Biochemist: The target is a DUF2171 domain-containing protein from Nitrobacter, possibly a single domain of it: MSEIRERMKVVDKHGAEVGIVDEVEGDRIKLEQGSDNQHHYVDKQLVAEVAGSTVKLSVEAKEVKRR

The starting antibody Fv, numbered sequentially along each chain, is: VH: QVQLPESGPRLVKPSETLSLTCSVSGESITTRRADWTWIRQHPGKGLEWIGNISRKGNAYYSPSLKTRLTISIDTSKNQFYLRLNSATAADTAVYYCARFSRLVVNPRRSTYAMDVWGQGTTVTVSS VL: DIVMTQSPLSLPVTPGEPASISCRSSQSLSVPGLWIYLDWYLQKPGQSPQLLIYLASNRASGVPDRFSGSGSGTYFTLKISRVEAEDVGVYYCMQDWQEPSTFGQGTKVEIK

The predicted pose of the binder on its target:
Amino acid sequence: MSEIRERMKVVDKHGAEVGIVDEVEGDRIKLEQGSDNQHHYVDKQLVAEVAGSTVKLSVEAKEVKRR
Amino acid sequence: QVQLPESGPRLVKPSETLSLTCSVSGESITTRRADWTWIRQHPGKGLEWIGNISRKGNAYYSPSLKTRLTISIDTSKNQFYLRLNSATAADTAVYYCARFSRLVVNPRRSTYAMDVWGQGTTVTVSS
Amino acid sequence: DIVMTQSPLSLPVTPGEPASISCRSSQSLSVPGLWIYLDWYLQKPGQSPQLLIYLASNRASGVPDRFSGSGSGTYFTLKISRVEAEDVGVYYCMQDWQEPSTFGQGTKVEIK
Repeated sequence: MSEIRERMKVVDKHGAEVGIVDEVEGDRIKLEQGSDNQHHYVDKQLVAEVAGSTVKLSVEAKEVKRR
Repeated sequence: QVQLPESGPRLVKPSETLSLTCSVSGESITTRRADWTWIRQHPGKGLEWIGNISRKGNAYYSPSLKTRLTISIDTSKNQFYLRLNSATAADTAVYYCARFSRLVVNPRRSTYAMDVWGQGTTVTVSS
Repeated sequence: DIVMTQSPLSLPVTPGEPASISCRSSQSLSVPGLWIYLDWYLQKPGQSPQLLIYLASNRASGVPDRFSGSGSGTYFTLKISRVEAEDVGVYYCMQDWQEPSTFGQGTKVEIK
């Protein structure tokens, strides 16, 4: 799997924006603060593909926060 | 208003280190909305990305320059720096610093782009 | 490295007429959801570059609506609907799909 780095865009399985990588913390990805001024996290196990500056998840965006 | 003046020696001898400073005014260099970039333009030619340094201090370099290049940041002075070792005539160029900031199209669509540029400083590498 | 190829390299224009500049990348800059990692910059004579268009089609702050960008995949176009004298300069496309970011050769727009 290609290296995930800060400023990469994270999209769900349909291409909808989930967030932008702030940093990788162990087995999860910390996202930049959104409109709620909070950092949200994505489990690296949800990553389906890394291409260019984009991290594509295997699930829809709504499923990310319930984990 | 954000401004990014570049400064440093205008003449560098071959084999010596090319060193430049970008002074950031109008905002903190530690802002979470931006990273900081060096670009150069050779005489009569187009633009070349040199590298950038993230707000976290992580530097990213053009592969062609990586072995000679250091980009660093000093948050207390609100400045970031370019050091290019072992300069040659091929390094003669106008050097620009730029702000690589997050631009929002709508709440679900954003990206980073170089939205503010310095005025540029010419560096000549010559005996 | 992704090679960016602009056409034409020189574009003499008459004020009031439309102008079009193309940019081709050696590999795709697009992801599903129309995330297009292509920007346009303008360098007016004697000035630093300035951001014109980002994500292929979004005008940067202060850019007049006579400028529009389009395209996806490997082919992109910048259009000026009615050229004004202040639009002269060199236009660059740039990809931010992967490092190193790379620019096209530039298209010099000048009044004929």

What does the site look like?

Structural biologist: Its strands carry R7, K9, E23, D22 and T54, along with nonpolar V11, I20 and A51. Loops supply R5, E6, H14, G15, E17, E32, Q33, G52 and S53. Every structure and binding effect here is computed, not measured.

Biochemist: What does heavy S110Y, in CDR-H3, do?

Structural biologist: It is predicted to be severely damaging. Heavy S110 hydrogen-bonds to target K9 and E17 through its backbone, and to E17 through its hydroxyl. The variant has no reliable pose, though a ring plausibly cannot fit so close to the target.

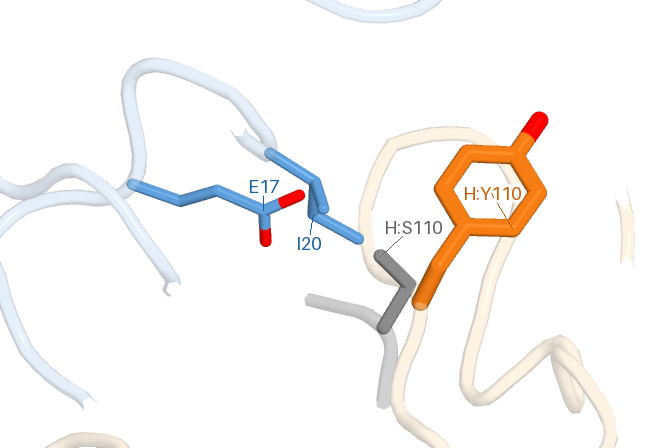
Heavy S110Y near target E17 and I20, with the old side chain gray, the new one orange and target residues blue. Dashes in these pictures mark polar contacts in a single prediction; the text goes by what most predictions agree on, which may be fewer bonds.

Biochemist: And light Y37Q, in CDR-L1?

Structural biologist: It is predicted to be tolerated, leaving the baseline in place. The tyrosine's hydrogen bond to target T54 goes, and glutamine only grazes K9. Light D96 gains a salt bridge to target R7 and light W97 meets T54, which may compensate.

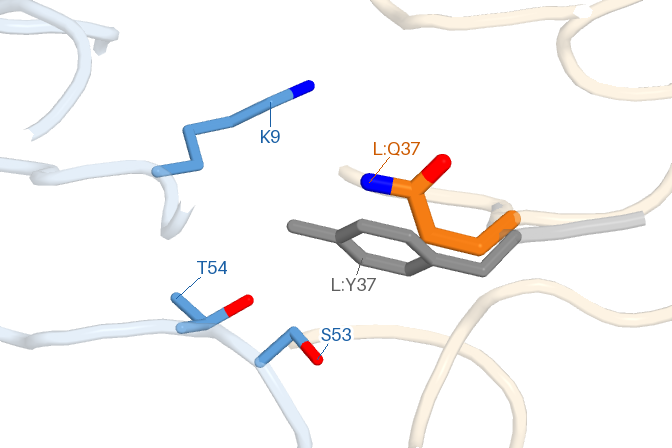
Light Y37Q with target K9, S53 and T54.

Biochemist: How about heavy D35R, in CDR-H1?

Structural biologist: That comes out behind in the prediction. Aspartate forms a salt bridge with target R7. Arginine pairs with target E6 instead, but puts positive charge beside R7, and heavy Y60 loses its hydrogen bond to E6. Repulsion and crowding probably outweigh the new pairing.

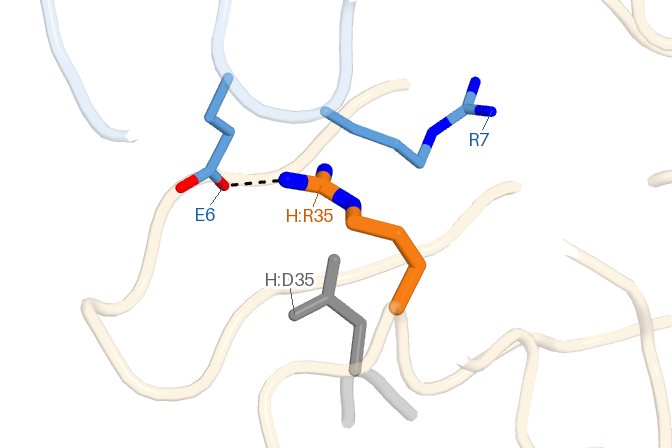
Heavy D35R with target E6 and R7.

Biochemist: What about heavy D35S + light L34I?

Structural biologist: The pair is computed to be favorable and becomes the baseline. Serine gives up the salt bridge but still rests against target R7, which gains a hydrogen bond from heavy N52. In CDR-L1, isoleucine settles against target G15, where leucine had no lasting contact. Either substitution could be responsible.

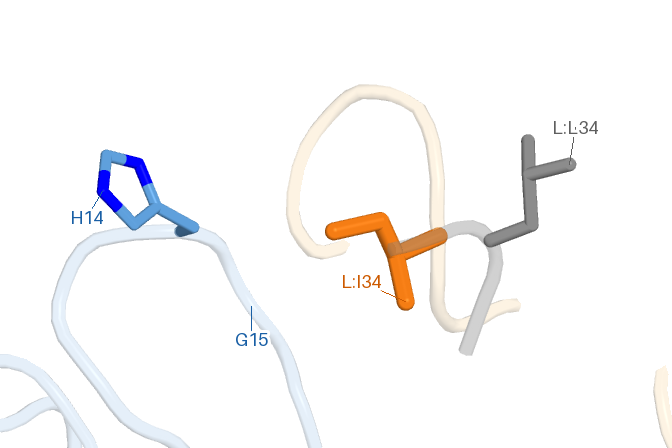
Light L34I with target H14 and G15.

Biochemist: Next, heavy R32L + light W97A?

Structural biologist: Together they are computed to be unfavorable. Heavy position 32 only brushes target Q33 with either residue. In CDR-L3, alanine keeps the backbone-to-backbone hydrogen bond with target S53 but loses tryptophan's packing on A51 and G52. The missing ring is the likelier cause, though this step cannot separate them.

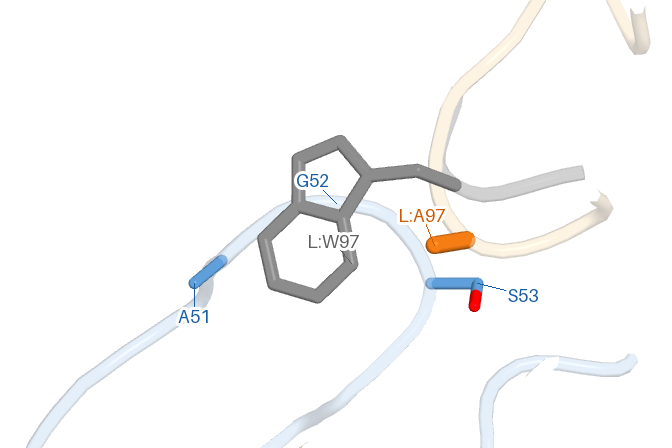
Light W97A with target A51, G52 and S53.

Biochemist: What happens with heavy R109A, in CDR-H3?

Structural biologist: It comes out ahead in the prediction and joins the baseline. Both residues make only glancing contact with target E17, and light W35 actually loses packing on target V11 and E17. The contacts don't explain the gain.

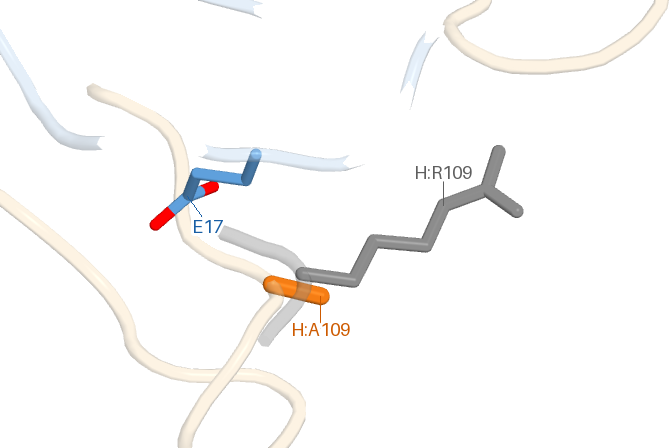
Heavy R109A with target E17.

Biochemist: And heavy S54Q + N58Y, in CDR-H2?

Structural biologist: They are computed to be strongly unfavorable. Both original residues hydrogen-bond to target E6, and the variant yields no trustworthy pose. Larger side chains may overfill the space around that glutamate, but neither can be singled out.

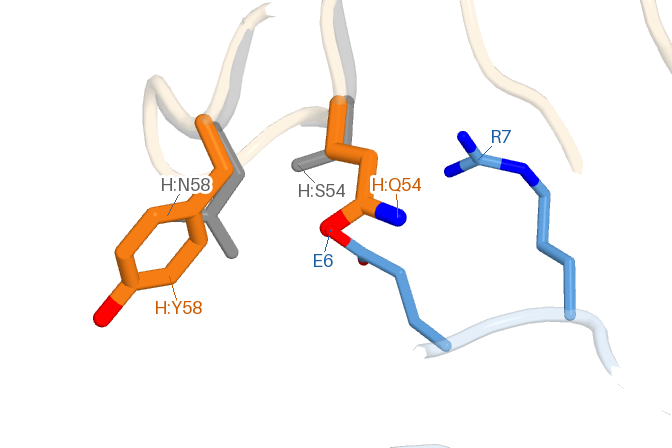
Heavy S54Q + N58Y, laid onto the baseline's pose, with target E6 and R7.

Biochemist: How does heavy R32N + K56Y fare?

Structural biologist: It falls far behind in the prediction. Asparagine preserves the hydrogen bond to target Q33. In CDR-H2, tyrosine packs against target D22 and hydrogen-bonds to it, but lacks lysine's salt bridge and bond to the D22 backbone. Although heavy R55 now pairs with D22, losing lysine seems the more probable cause.

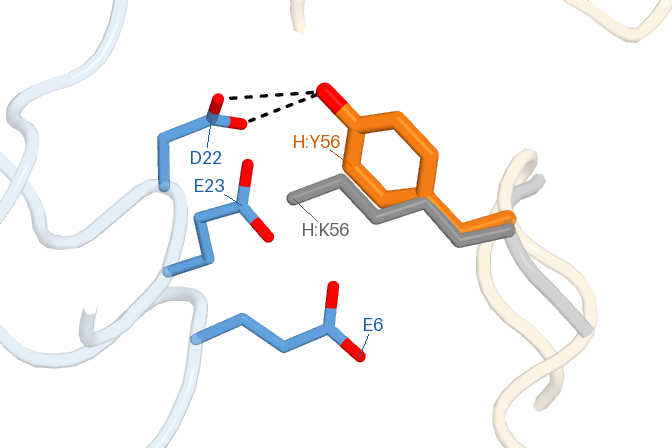
Heavy K56Y with target E6, D22 and E23.

Biochemist: What of light I34L + E99D?

Structural biologist: That combination is predicted to be highly damaging. In the baseline, isoleucine lies against target G15 and the CDR-L3 glutamate forms a salt bridge with target R5. No dependable pose emerges afterwards. Aspartate may be too short to reach R5, but the return to leucine could also contribute.

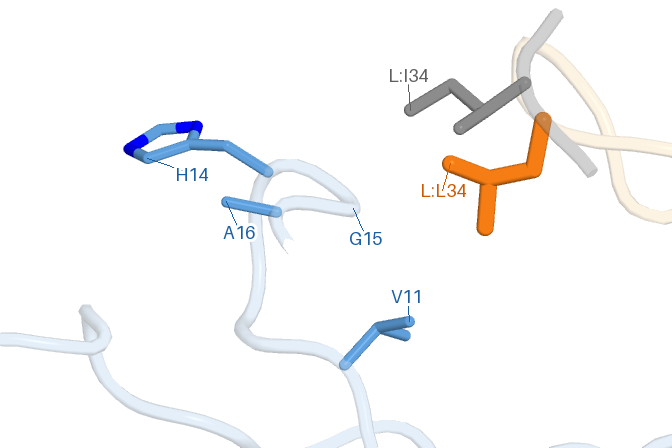
Light I34L with target V11, H14, G15 and A16.

Biochemist: And heavy Y60N, in CDR-H2?

Structural biologist: It is computed to be unfavorable. Tyrosine lies against target R5 and E6 and hydrogen-bonds to E6, whereas asparagine merely skims R5 and R7. Heavy N52 also loses its bond to R7. A short amide apparently cannot replace the ring's surface and reach.

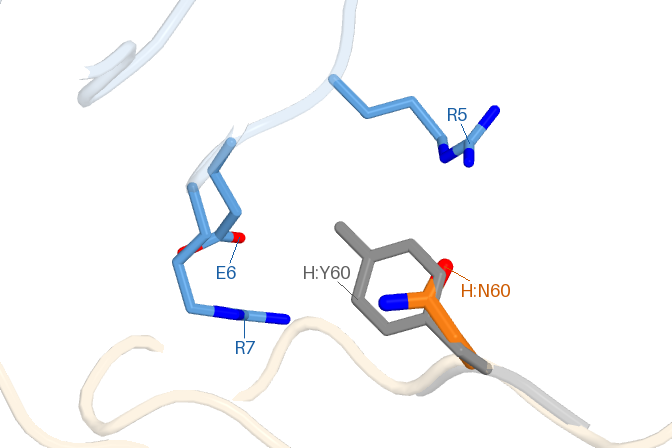
Heavy Y60N with target R5, E6 and R7.

Biochemist: What does heavy R32G do?

Structural biologist: It comes out level in the prediction, so the baseline keeps arginine. The hydrogen bond to target Q33 disappears, as do those pairing heavy R102 and the S110 hydroxyl with target E17. Meanwhile heavy R55 and K56 gain salt bridges to target D22 and E23. This arginine looks dispensable, pointing further toward its partner substitutions in the earlier pairs.

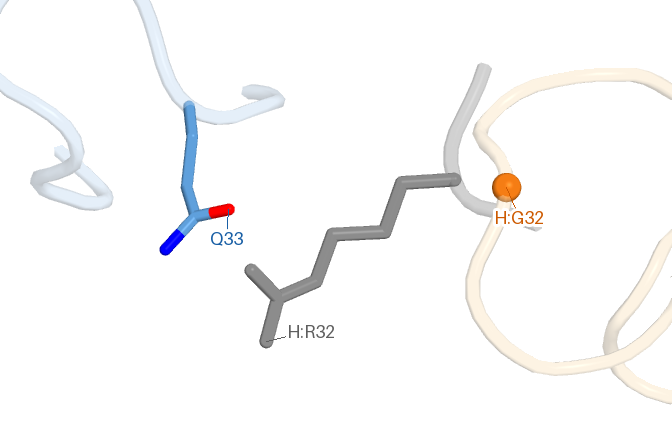
Heavy R32G with target Q33.

Biochemist: How about heavy S110A?

Structural biologist: The prediction puts it far behind. The backbone bonds to target K9 and E17 survive, but the hydroxyl's bond to E17 is gone. That bond also vanishes in the previous step without a net penalty, so it is an incomplete explanation. Serine might also help shape the loop.

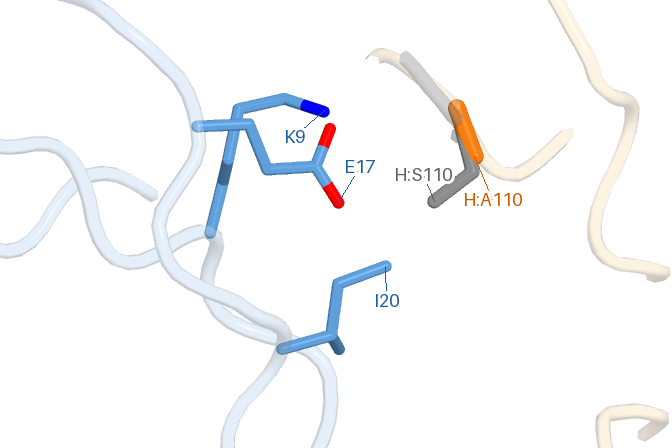
Heavy S110A with target K9, E17 and I20.

Biochemist: And heavy Y60Q?

Structural biologist: It is predicted to be damaging. Glutamine hydrogen-bonds to target R7, but heavy N52 stops doing so, and tyrosine's contacts with target R5 and E6 are lost. Both amides fall short, suggesting that the ring matters.

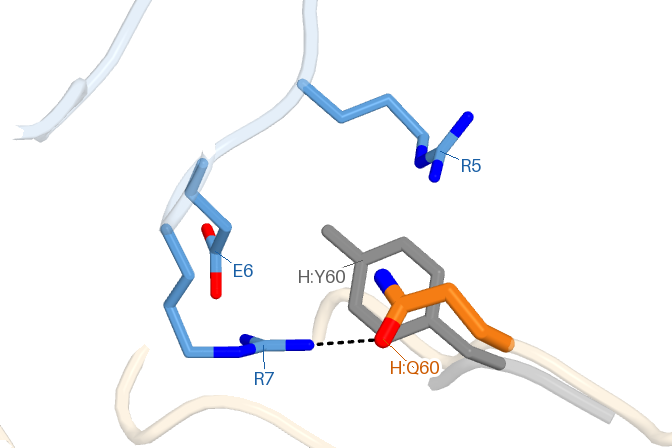
Heavy Y60Q with target R5, E6 and R7.

Biochemist: What about heavy S35A?

Structural biologist: It is predicted to be advantageous and is carried into the baseline. Alanine packs against target R7 just as serine does. Perhaps a methyl suits this spot better than a hydroxyl, which is costly to bury without a partner.

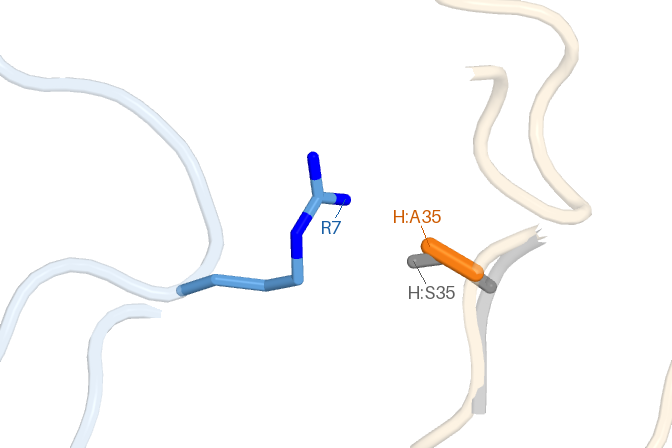
Heavy S35A with target R7.

Biochemist: How does light Y37A fare?

Structural biologist: It is computed to be very unfavorable. Tyrosine packs on target S53 and hydrogen-bonds to T54, while alanine reaches neither. Light W35, D96 and W97 also lose contacts with target G15, S53 and A51, respectively. Since glutamine is tolerated on an earlier baseline, the position may need enough bulk to support its neighbors.

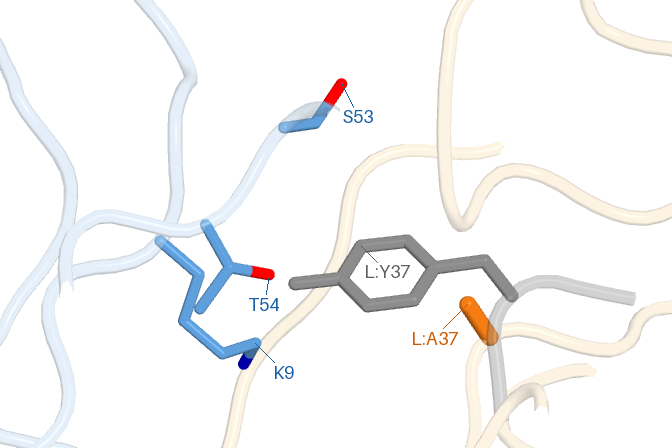
Light Y37A with target K9, S53 and T54.

Biochemist: And heavy R102S + light Y37D?

Structural biologist: They come out far behind in the prediction. In CDR-H3, arginine forms salt bridges with target E17 and E32 and packs on I20, which serine scarcely reaches. Aspartate trades tyrosine's contacts with target S53 and T54 for a salt bridge to K9. Both substitutions shorten a well-connected side chain, so either could be costly.

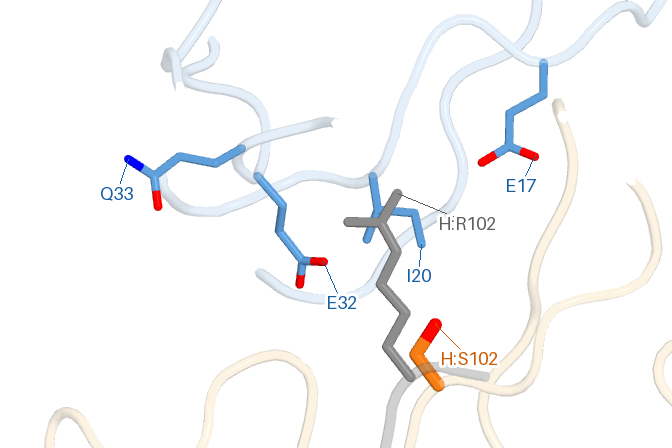
Heavy R102S with target E17, I20, E32 and Q33.

Biochemist: What happens with heavy R102K + light P32L?

Structural biologist: This step is predicted to be advantageous and becomes the baseline. Lysine keeps the salt bridge to target E32 but releases E17 and I20, against which heavy A109 and Y112 now pack, respectively. In CDR-L1, leucine lies against target H14 and K56, where proline had no stable contact. Hydrogen bonds from heavy S110 to E17 and light Y37 to T54 are lost on the side chains. Added packing may outweigh that, but the credit cannot be divided.

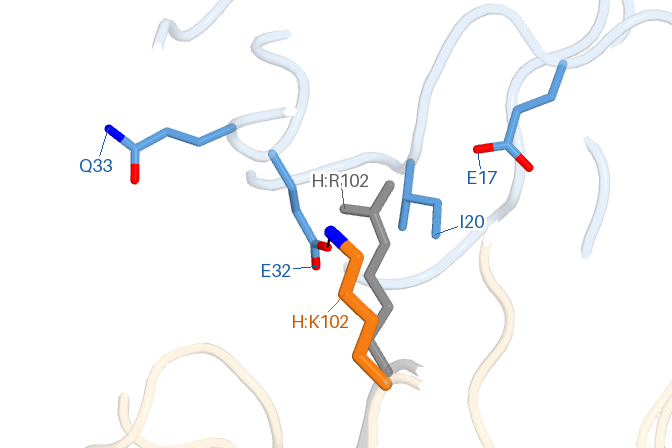
Heavy R102K with target E17, I20, E32 and Q33.

Biochemist: Which design is best overall?

Structural biologist: That one, carrying heavy D35A + R102K + R109A and light P32L + L34I. It comes out far ahead of the start in the prediction, with a confidently modelled interface: VH: QVQLPESGPRLVKPSETLSLTCSVSGESITTRRAAWTWIRQHPGKGLEWIGNISRKGNAYYSPSLKTRLTISIDTSKNQFYLRLNSATAADTAVYYCARFSKLVVNPRASTYAMDVWGQGTTVTVSS VL: DIVMTQSPLSLPVTPGEPASISCRSSQSLSVLGIWIYLDWYLQKPGQSPQLLIYLASNRASGVPDRFSGSGSGTYFTLKISRVEAEDVGVYYCMQDWQEPSTFGQGTKVEIK

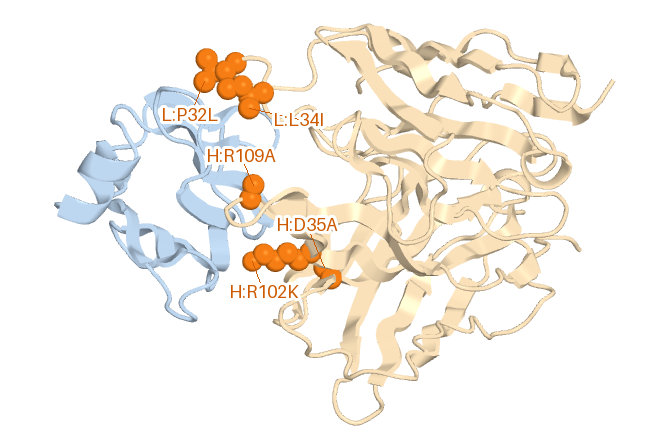
The final complex, with the target pale blue, the binder pale orange and side chains that differ from the start as orange spheres.

Biochemist: So what does this target want from a binder?

Structural biologist: On the heavy chain, the predictions favor a small, uncharged residue at 35 against target R7, and tyrosine at 60 across R5 and E6. They favor serine at 110, whose backbone holds target K9 and E17, with alanine at 109. Heavy 32 appears forgiving.

On the light chain, they favor a sizable residue such as tyrosine at 37, near target S53 and T54.

Paired substitutions give less certain guidance. They support compact hydrogen-bonding residues at heavy 54 and 58 for target E6, and positive charges at heavy 56 and 102 for D22 and E32. They also support aliphatic residues at light 32 and 34 near target H14 and G15, tryptophan at light 97 over A51 and G52, and glutamate at light 99 for R5.

The predictions argue against arginine at heavy 35, tyrosine or alanine at heavy 110, amides at heavy 60 and alanine at light 37. A new salt bridge alone is no assurance of better predicted binding.